# Reshaping a nanobody against ferredoxin:thioredoxin reductase

The target is ferredoxin:thioredoxin reductase from Alkalispirochaeta: MKKRSLEETRRFIEQAARHYGWVPVQDQEFHDQIARGLTENVNRYGYYLCPCRDGEGLRQEDRDIICPCRYAAPDIDDHGQCFCGLFLSPGKAREGSPVSQIPERRPQNY

The starting binder is a 113-residue nanobody: EVQLVESGGGVVQPGGSLRLSCVASRITVSTRFMAWYRQTPGNQRDWLATITPSGITIYADSVKGRFTVSRDNAKNTVYLQMNSLRPEDTALYYCRDFFYGYWGQGTLVTVSS

Backbone model:
Amino acid sequence: MKKRSLEETRRFIEQAARHYGWVPVQDQEFHDQIARGLTENVNRYGYYLCPCRDGEGLRQEDRDIICPCRYAAPDIDDHGQCFCGLFLSPGKAREGSPVSQIPERRPQNY
Amino acid sequence: EVQLVESGGGVVQPGGSLRLSCVASRITVSTRFMAWYRQTPGNQRDWLATITPSGITIYADSVKGRFTVSRDNAKNTVYLQMNSLRPEDTALYYCRDFFYGYWGQGTLVTVSS
């Protein structure tokens, strides 16, 4: 599989945001940090594993935390941002308020 | 209030090594994007390296292969190991927490003969 570039990851982020009606975080340095983490993960694991969570490194076990993660939509509805802070609601983007740490929505299994 | 305190700077000869520390209070470094920057007088701060919450390390091209970022979660501390130092590495080095934009006060590294 070809190695993915940082620019391909940026395009992926923009396309995902457009598809769901979200806005990528506007702090360019923070955006770049998440994008670089995603790029490293896709080249290591073959999928855009969330850089903010520990994954198992197996696609089947990591499905819920492949970016955009399963929890992004409800987190954006509740907090204006996803857990990593990569995607914002349009309202939060307009306010320009900084991303913050939000509660983890991912269930912990027994 | 959040504090980031850098230490470990000093004077070192070209080719030498130095290990910088960033001790954090009131945040947990293992849950944050923690980064190292450096600044020379009259210039913007340059990003060098980041360690993500999951432990992924990311480097600027100018330092890749020479610098290593790491952390010790028990000490709530982030490290920057700098090897093969060059005079152009002379700068004030800063630690940063990206979520809230906190910066430390910096630690000076001077690389000279």
């Amino acid at each position: 599989m070809k190695k993915r570039s940082l620019e391909e990851t940026r395009r992926f982020i923009e396309q995902a945001a457009r598809h769901y009606g979200w806005v990528p975080v506007q702090d360019q340095e923070f955006h770049d940090q998440i994008a670089r983490g995603l790029t490293e993960n896709v080249n290591r694991y073959g999928y855009y594993l969330c850089p903010c969570r520990d994954g198992e490194g197996l696609r089947q076990e990591d499905r819920d935390i492949i970016c955009p993660c399963r929890y992004a939509a409800p987190d954006i509805d509740d907090h204006g941002q996803c857990f990593c802070g990569l995607f914002l609601s349009p309202g939060k983007a307009r306010e320009g308020s900084p991303v913050s740490q939000i509660p983890e929505r991912r269930p912990q299994n027994y | 209030e959040v504090q980031l305190v850098e230490s470990g700077g000093g004077v070192v000869q070209p080719g030498g090594s130095l290990r910088l520390s960033c001790v954090a209070s009131r945040i947990t470094v293992s849950t944050r994007f923690m980064a190292w920057y450096r600044q020379t007088p009259g210039n913007q701060r340059d990003w060098l390296a980041t360690i993500t919450p999951s432990g992924i390390t990311i480097y600027a091209d100018s330092v890749k292969g020479r610098f290593t970022v790491s952390r010790d979660n028990a000490k709530n501390t982030v490290y920057l190991q700098m090897n093969s130092l060059r005079p152009e590495d002379t700068a004030l080095y800063y630690c940063r927490d990206f979520f809230y934009g906190y910066w430390g006060q910096g630690t000076l590294v001077t690389v000279s003969s």

The target site has a helical side (E29, F30, Q33, I34, R36, G37, E40, N41) and a loop side (P51 to D54, C84, V99 to Q101). Numbering runs sequentially along each chain, without an antibody scheme. All structures and binding outcomes here are computed, and none has been checked by experiment. Each mutant is compared with its parent sequence, the best design up to that point.

## 1. T50W

The T50W mutant is predicted to bind less avidly than the starting sequence. It replaces a small CDR2 threonine with a bulky indole, but neither design docks convincingly, so contacts cannot explain the difference.

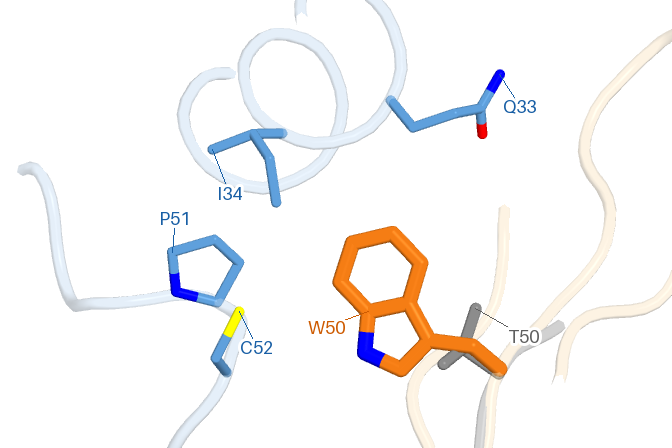
T50W near target Q33, I34, P51 and C52, with the old binder overlaid on the new pose (old side chain gray, new orange, target blue). The close-ups each come from a single predicted structure, whose polar contacts are dashed; only those that persist from model to model count as bonds in the text.

## 2. I58S

Consider I58S, which is expected to worsen binding. Serine removes hydrophobic surface from CDR2, though without a reliable pose for either design, we cannot identify a lost contact.

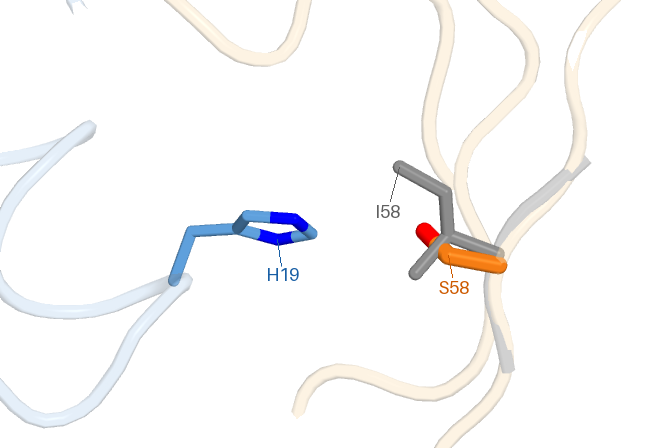
I58S near target H19, with the old binder overlaid on the new pose.

## 3. S54E

For S54E, the computed verdict is unfavorable. CDR2 gains a longer, acidic side chain, and the binder's placement remains too uncertain to interpret.

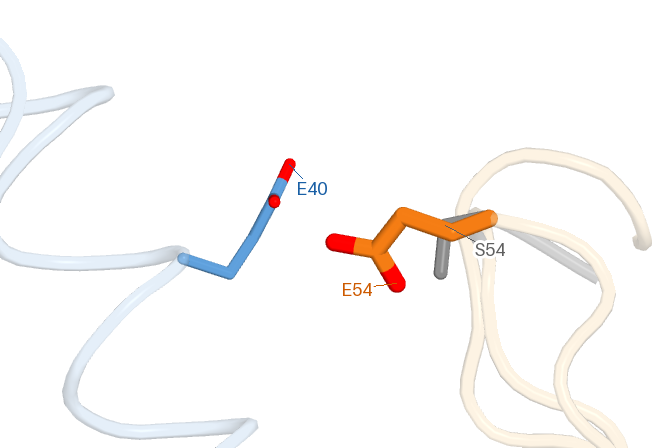
S54E near target E40, with the old binder overlaid on the new pose.

## 4. S54G

The S54G variant is predicted to bind far more avidly than its parent. A defined pose appears, with the G54 backbone hydrogen-bonded to that of target C52. Lacking a side chain, glycine probably lets CDR2 turn tightly against the target loop. S54G is carried forward.

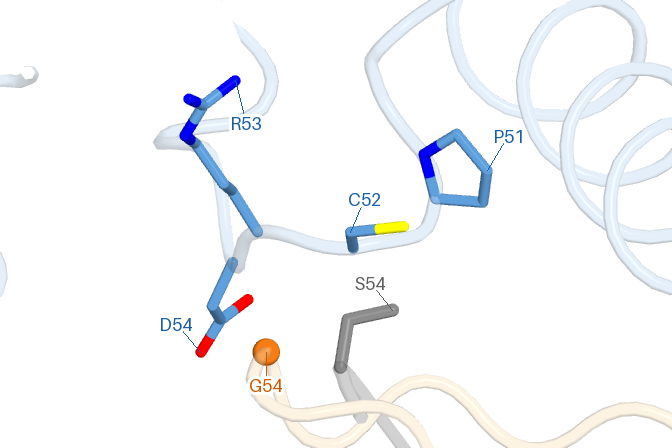
S54G beside target P51, C52, R53 and D54.

## 5. T31R

Variant T31R is modelled as affinity-lowering. This CDR1 position hydrogen-bonds through its backbone to target Q101 with either side chain, so the contacts leave the decline unexplained.

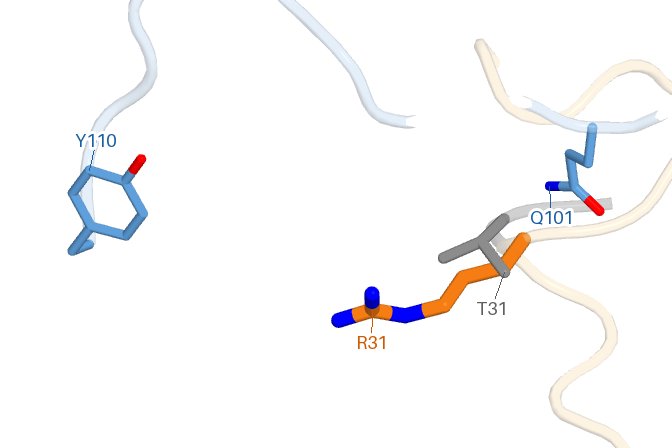
T31R with target Q101 and Y110.

## 6. T52I

The T52I mutant is expected to bind more avidly than its parent. Isoleucine still rests against target P51 but gives up threonine's hydrogen bond to that residue's backbone. Binder F33 trades target F30 for Q33 and P51, and binder P53 meets target C52, while the backbone bonds from binder T31 and G54 disappear. The new packing may outweigh the lost bonds. T52I is kept.

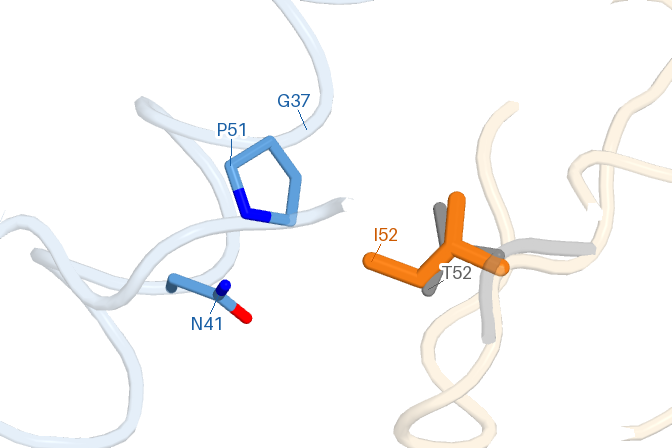
T52I near target G37, N41 and P51, with the old binder overlaid on the new pose.

## 7. I56V+I58L

Consider I56V+I58L, which is predicted to improve binding. In CDR2, the smaller V56 retains target E40 and R44, while L58 keeps target R36 and E40 and exchanges Q33 for G37. Binder R32 also gains a hydrogen bond to target Q101. The pair may fit the helix better, though neither substitution can be credited alone. Both join the parent sequence.

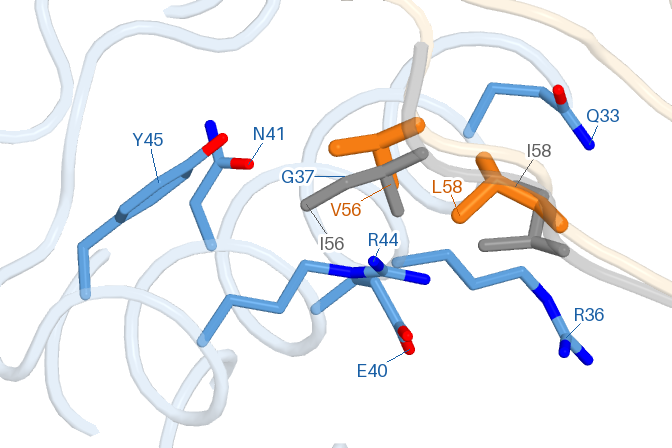
I56V+I58L against target Q33, R36, G37, E40 and R44.

## 8. F33W

For F33W, the prediction is strongly unfavorable. F33 in CDR1 nestles among target Q33, I34, P51 and C52, and with tryptophan the binder no longer docks reliably. The indole is probably too large for this recess.

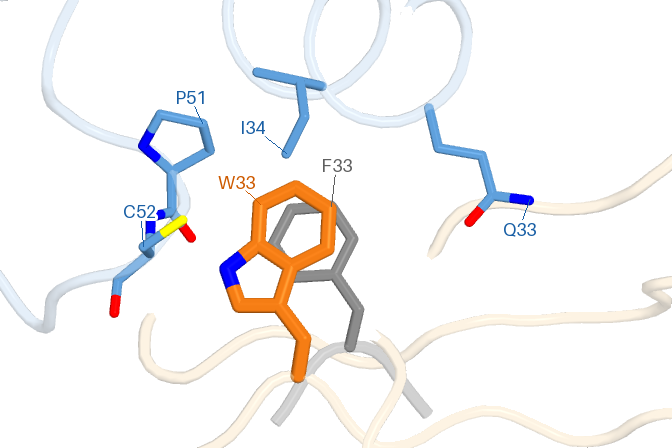
F33W with target Q33, I34, P51 and C52.

## 9. F33M

The F33M variant is expected to bind much less avidly than its parent. Methionine reaches target Q33 and I34 but not P51 or C52, and binder V56 and L58 lose target R44 and E40, respectively. A flexible, unbranched chain may brace the interface less well than the ring.

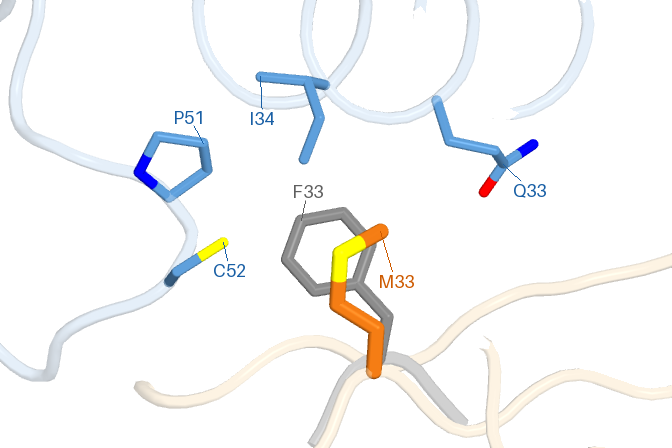
F33M with target Q33, I34, P51 and C52.

## 10. I52L

Variant I52L is computed to lower affinity. Leucine still touches target P51, but binder F33, P53 and V56 lose target P51, R53 and R44, respectively. Since the two residues are isomers, branching close to the backbone may help to position the neighbors.

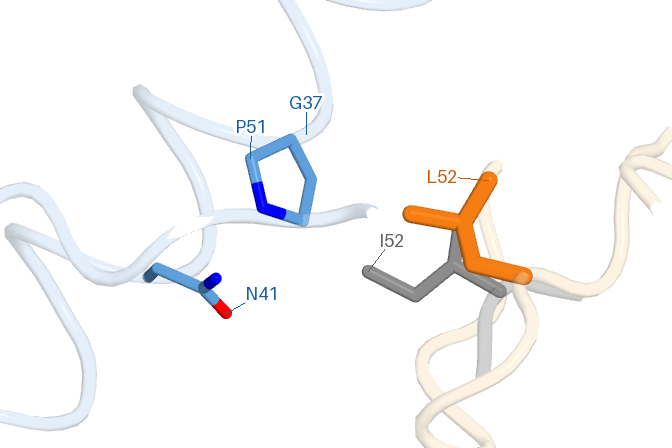
I52L with target G37, N41 and P51.

## 11. T31R+R32D+I52T+Y100S

The T31R+R32D+I52T+Y100S mutant is predicted to bind more avidly than its parent. Binder T31 has by now no persistent contact, whereas R31 bonds through its backbone to target Q101. D32 only grazes Q101, losing the R32 hydrogen bond. The restored T52 regains its bond to the target P51 backbone. In CDR3, serine gives up tyrosine's packing against target S100 and Q101 and its bond to the Q101 backbone.

Elsewhere, binder F33 returns from target P51 to F30, binder T50 meets target Q33, and binder G54 forms a backbone bond with target P51. Binder P53 and V56 lose target R53 and R44. Better hydrogen bonding around P51 might contribute, but the substitutions cannot be separated, and T31R alone is unfavorable in an earlier parent. All four are carried forward.

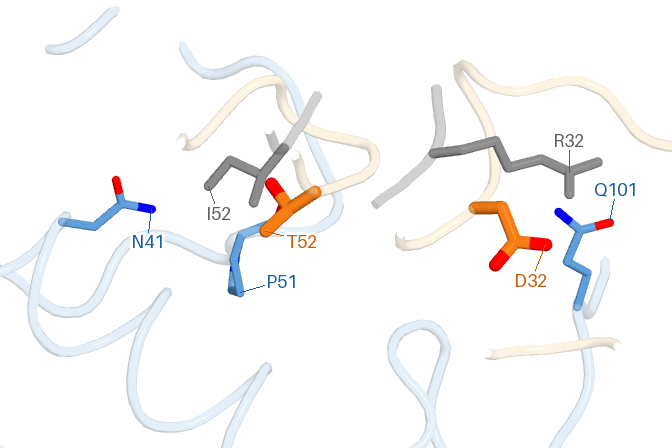
I52T and R32D with target N41, P51 and Q101.

## 12. L58F

Consider L58F, which is expected to leave binding about the same. The ring adds target Q33 and E40 to leucine's contacts with R36 and G37, so covering more of the helix brings no evident benefit. The parent keeps L58.

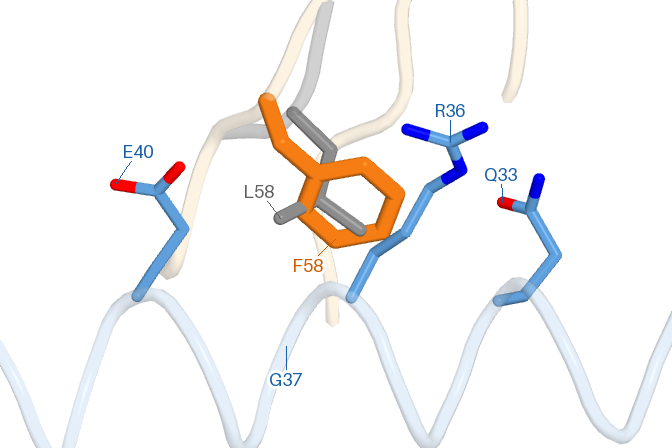
L58F against target Q33, R36, G37 and E40.

## 13. T52Y

For T52Y, the computed call is strongly unfavorable. Tyrosine still touches target P51 but loses the bond to its backbone, instead packing against target Q33 and G37 and bonding to theirs. Binder F99 gains target C84, while binder F33, V56 and L58 lose target F30, P51 and G37, respectively. The long side chain seems to make its contacts at its neighbors' expense.

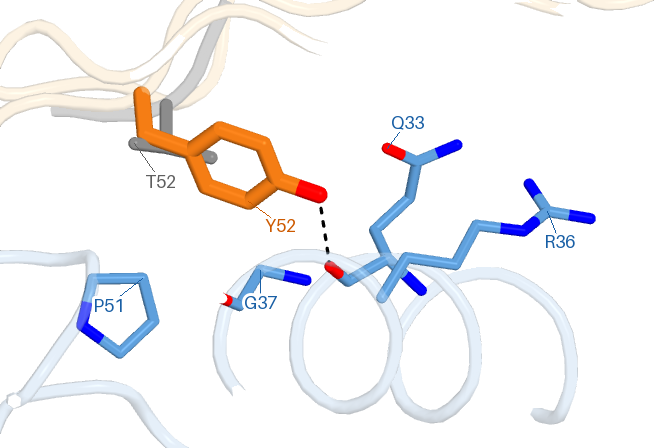
T52Y with target Q33, R36, G37 and P51.

## 14. G54P

The G54P variant is predicted to bind far less avidly than its parent. Proline lies along target P51 to D54, but glycine's backbone bond to P51 is gone. Binder T52 also loses its hold on P51, and binder F33 leaves target F30. Proline has no amide hydrogen and restricts the backbone, either of which could spoil this turn.

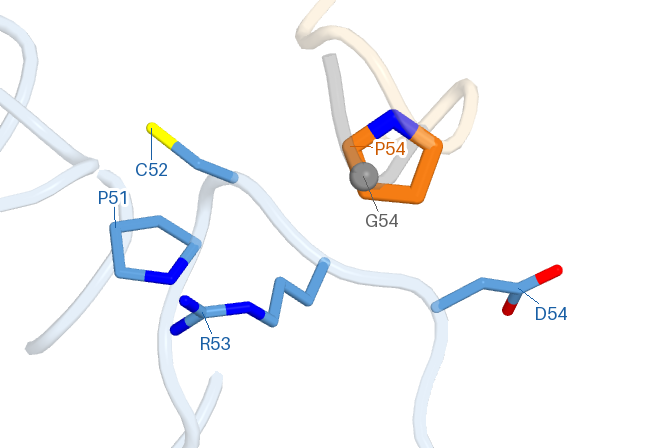
G54P beside target P51, C52, R53 and D54.

## 15. R31L

Variant R31L is modelled as roughly affinity-preserving. The backbone bond to target Q101 persists, and leucine adds packing against that residue. Neither the charge nor the extra contact appears decisive, and R31 stays.

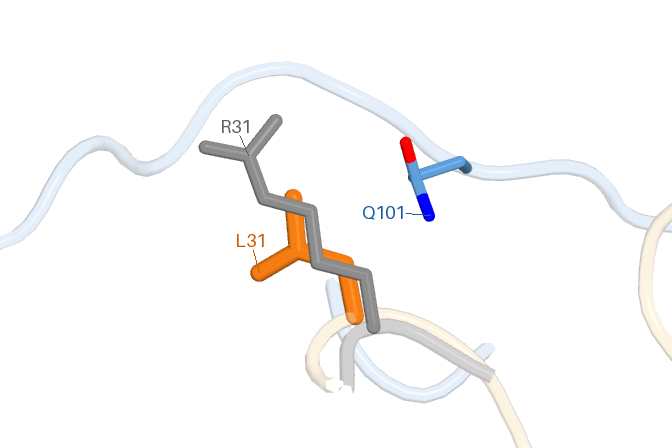
R31L with target Q101.

## 16. F33Y+T50H+T52D+P53A

The F33Y+T50H+T52D+P53A mutant is expected to bind much less avidly than its parent. The original residues together cover target F30, Q33, I34, P51 and C52, with both threonines supplying hydrogen bonds, and the mutant has no dependable pose. Burying a carboxylate or larger polar groups could be costly, but no single substitution can be blamed.

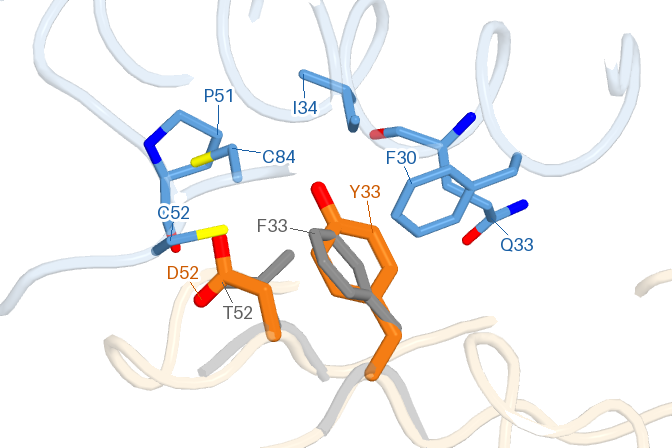
F33Y and T52D near target F30, Q33, I34, P51, C52 and C84, with the variant overlaid on the parent's pose.

## 17. F33I

Consider F33I, which is predicted to leave binding largely unchanged. Isoleucine keeps target F30, Q33 and I34 but misses C52, and binder F99 loses target V99. In this parent, a compact branched hydrophobe can apparently stand in for the ring. F33 is retained.

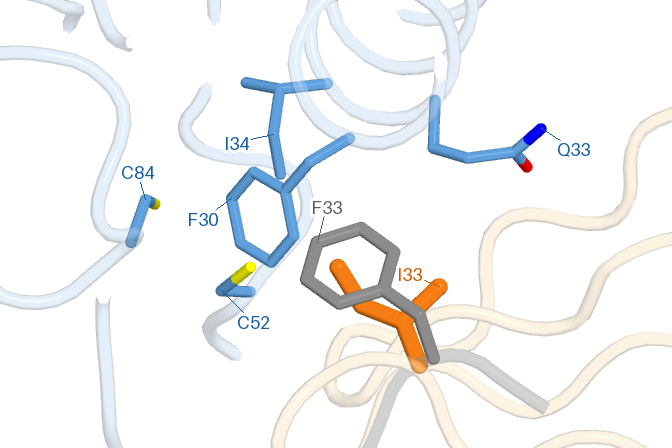
F33I with target F30, Q33, I34, C52 and C84.

## 18. G54R+L58N

For G54R+L58N, the prediction is strongly unfavorable. In the parent, G54 bonds to the target P51 backbone and L58 lies against target R36 and G37, whereas the mutant cannot be placed reliably. Arginine may crowd the turn and asparagine may be too polar for the helix contact, but their effects are not separable.

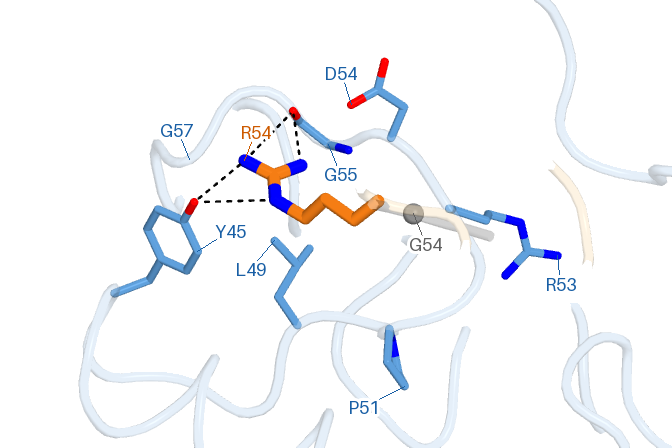
G54R near target Y45, L49, P51, R53 and D54.

## What this target wants from a binder

The best design is mutant 11, which differs from the start by T31R+R32D+S54G+I56V+I58L+Y100S: EVQLVESGGGVVQPGGSLRLSCVASRITVSRDFMAWYRQTPGNQRDWLATITPGGVTLYADSVKGRFTVSRDNAKNTVYLQMNSLRPEDTALYYCRDFFSGYWGQGTLVTVSS

It is predicted to bind far better than the start, through a confidently modelled interface.

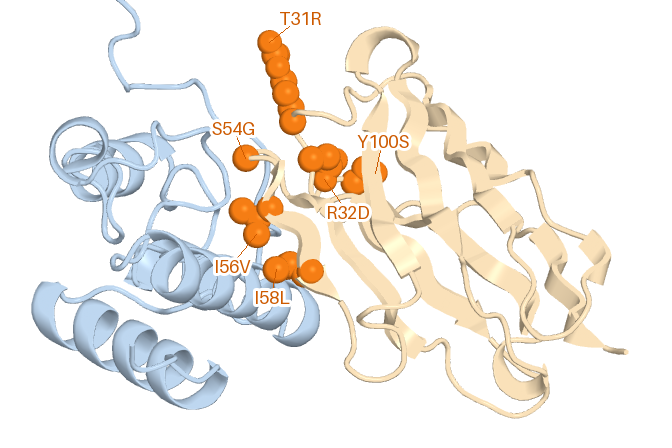
The final complex, with the target pale blue, the binder pale orange and side chains that differ from the start as orange spheres.

The predictions favor a compact CDR2 held against the target loop at P51 and C52. Glycine at binder position 54 gives the largest gain, while serine, glutamate and proline all fare worse. Position 52 suits a β-branched threonine or isoleucine better than leucine or tyrosine. Along the target helix, binder V56 and L58 are favored as a pair, with phenylalanine tolerated at 58.

In CDR1, position 33 favors phenylalanine or isoleucine against target F30, Q33 and I34, and disfavors tryptophan and methionine. Position 31 contacts the target mainly through its backbone.

Other binder residues complete the modelled interface. Y37 hydrogen-bonds to target E29, and R96 forms a salt bridge with it. Binder W47 and T50 meet target Q33, and binder F98 and F99 cover target F30. Of these, only T50 is varied, so the preferences of the rest are untested.

Overall, the predictions favor a close backbone approach and well-fitted hydrophobic side chains, and they argue against bulk at binder positions 33, 52 and 54, even where it adds contacts of its own.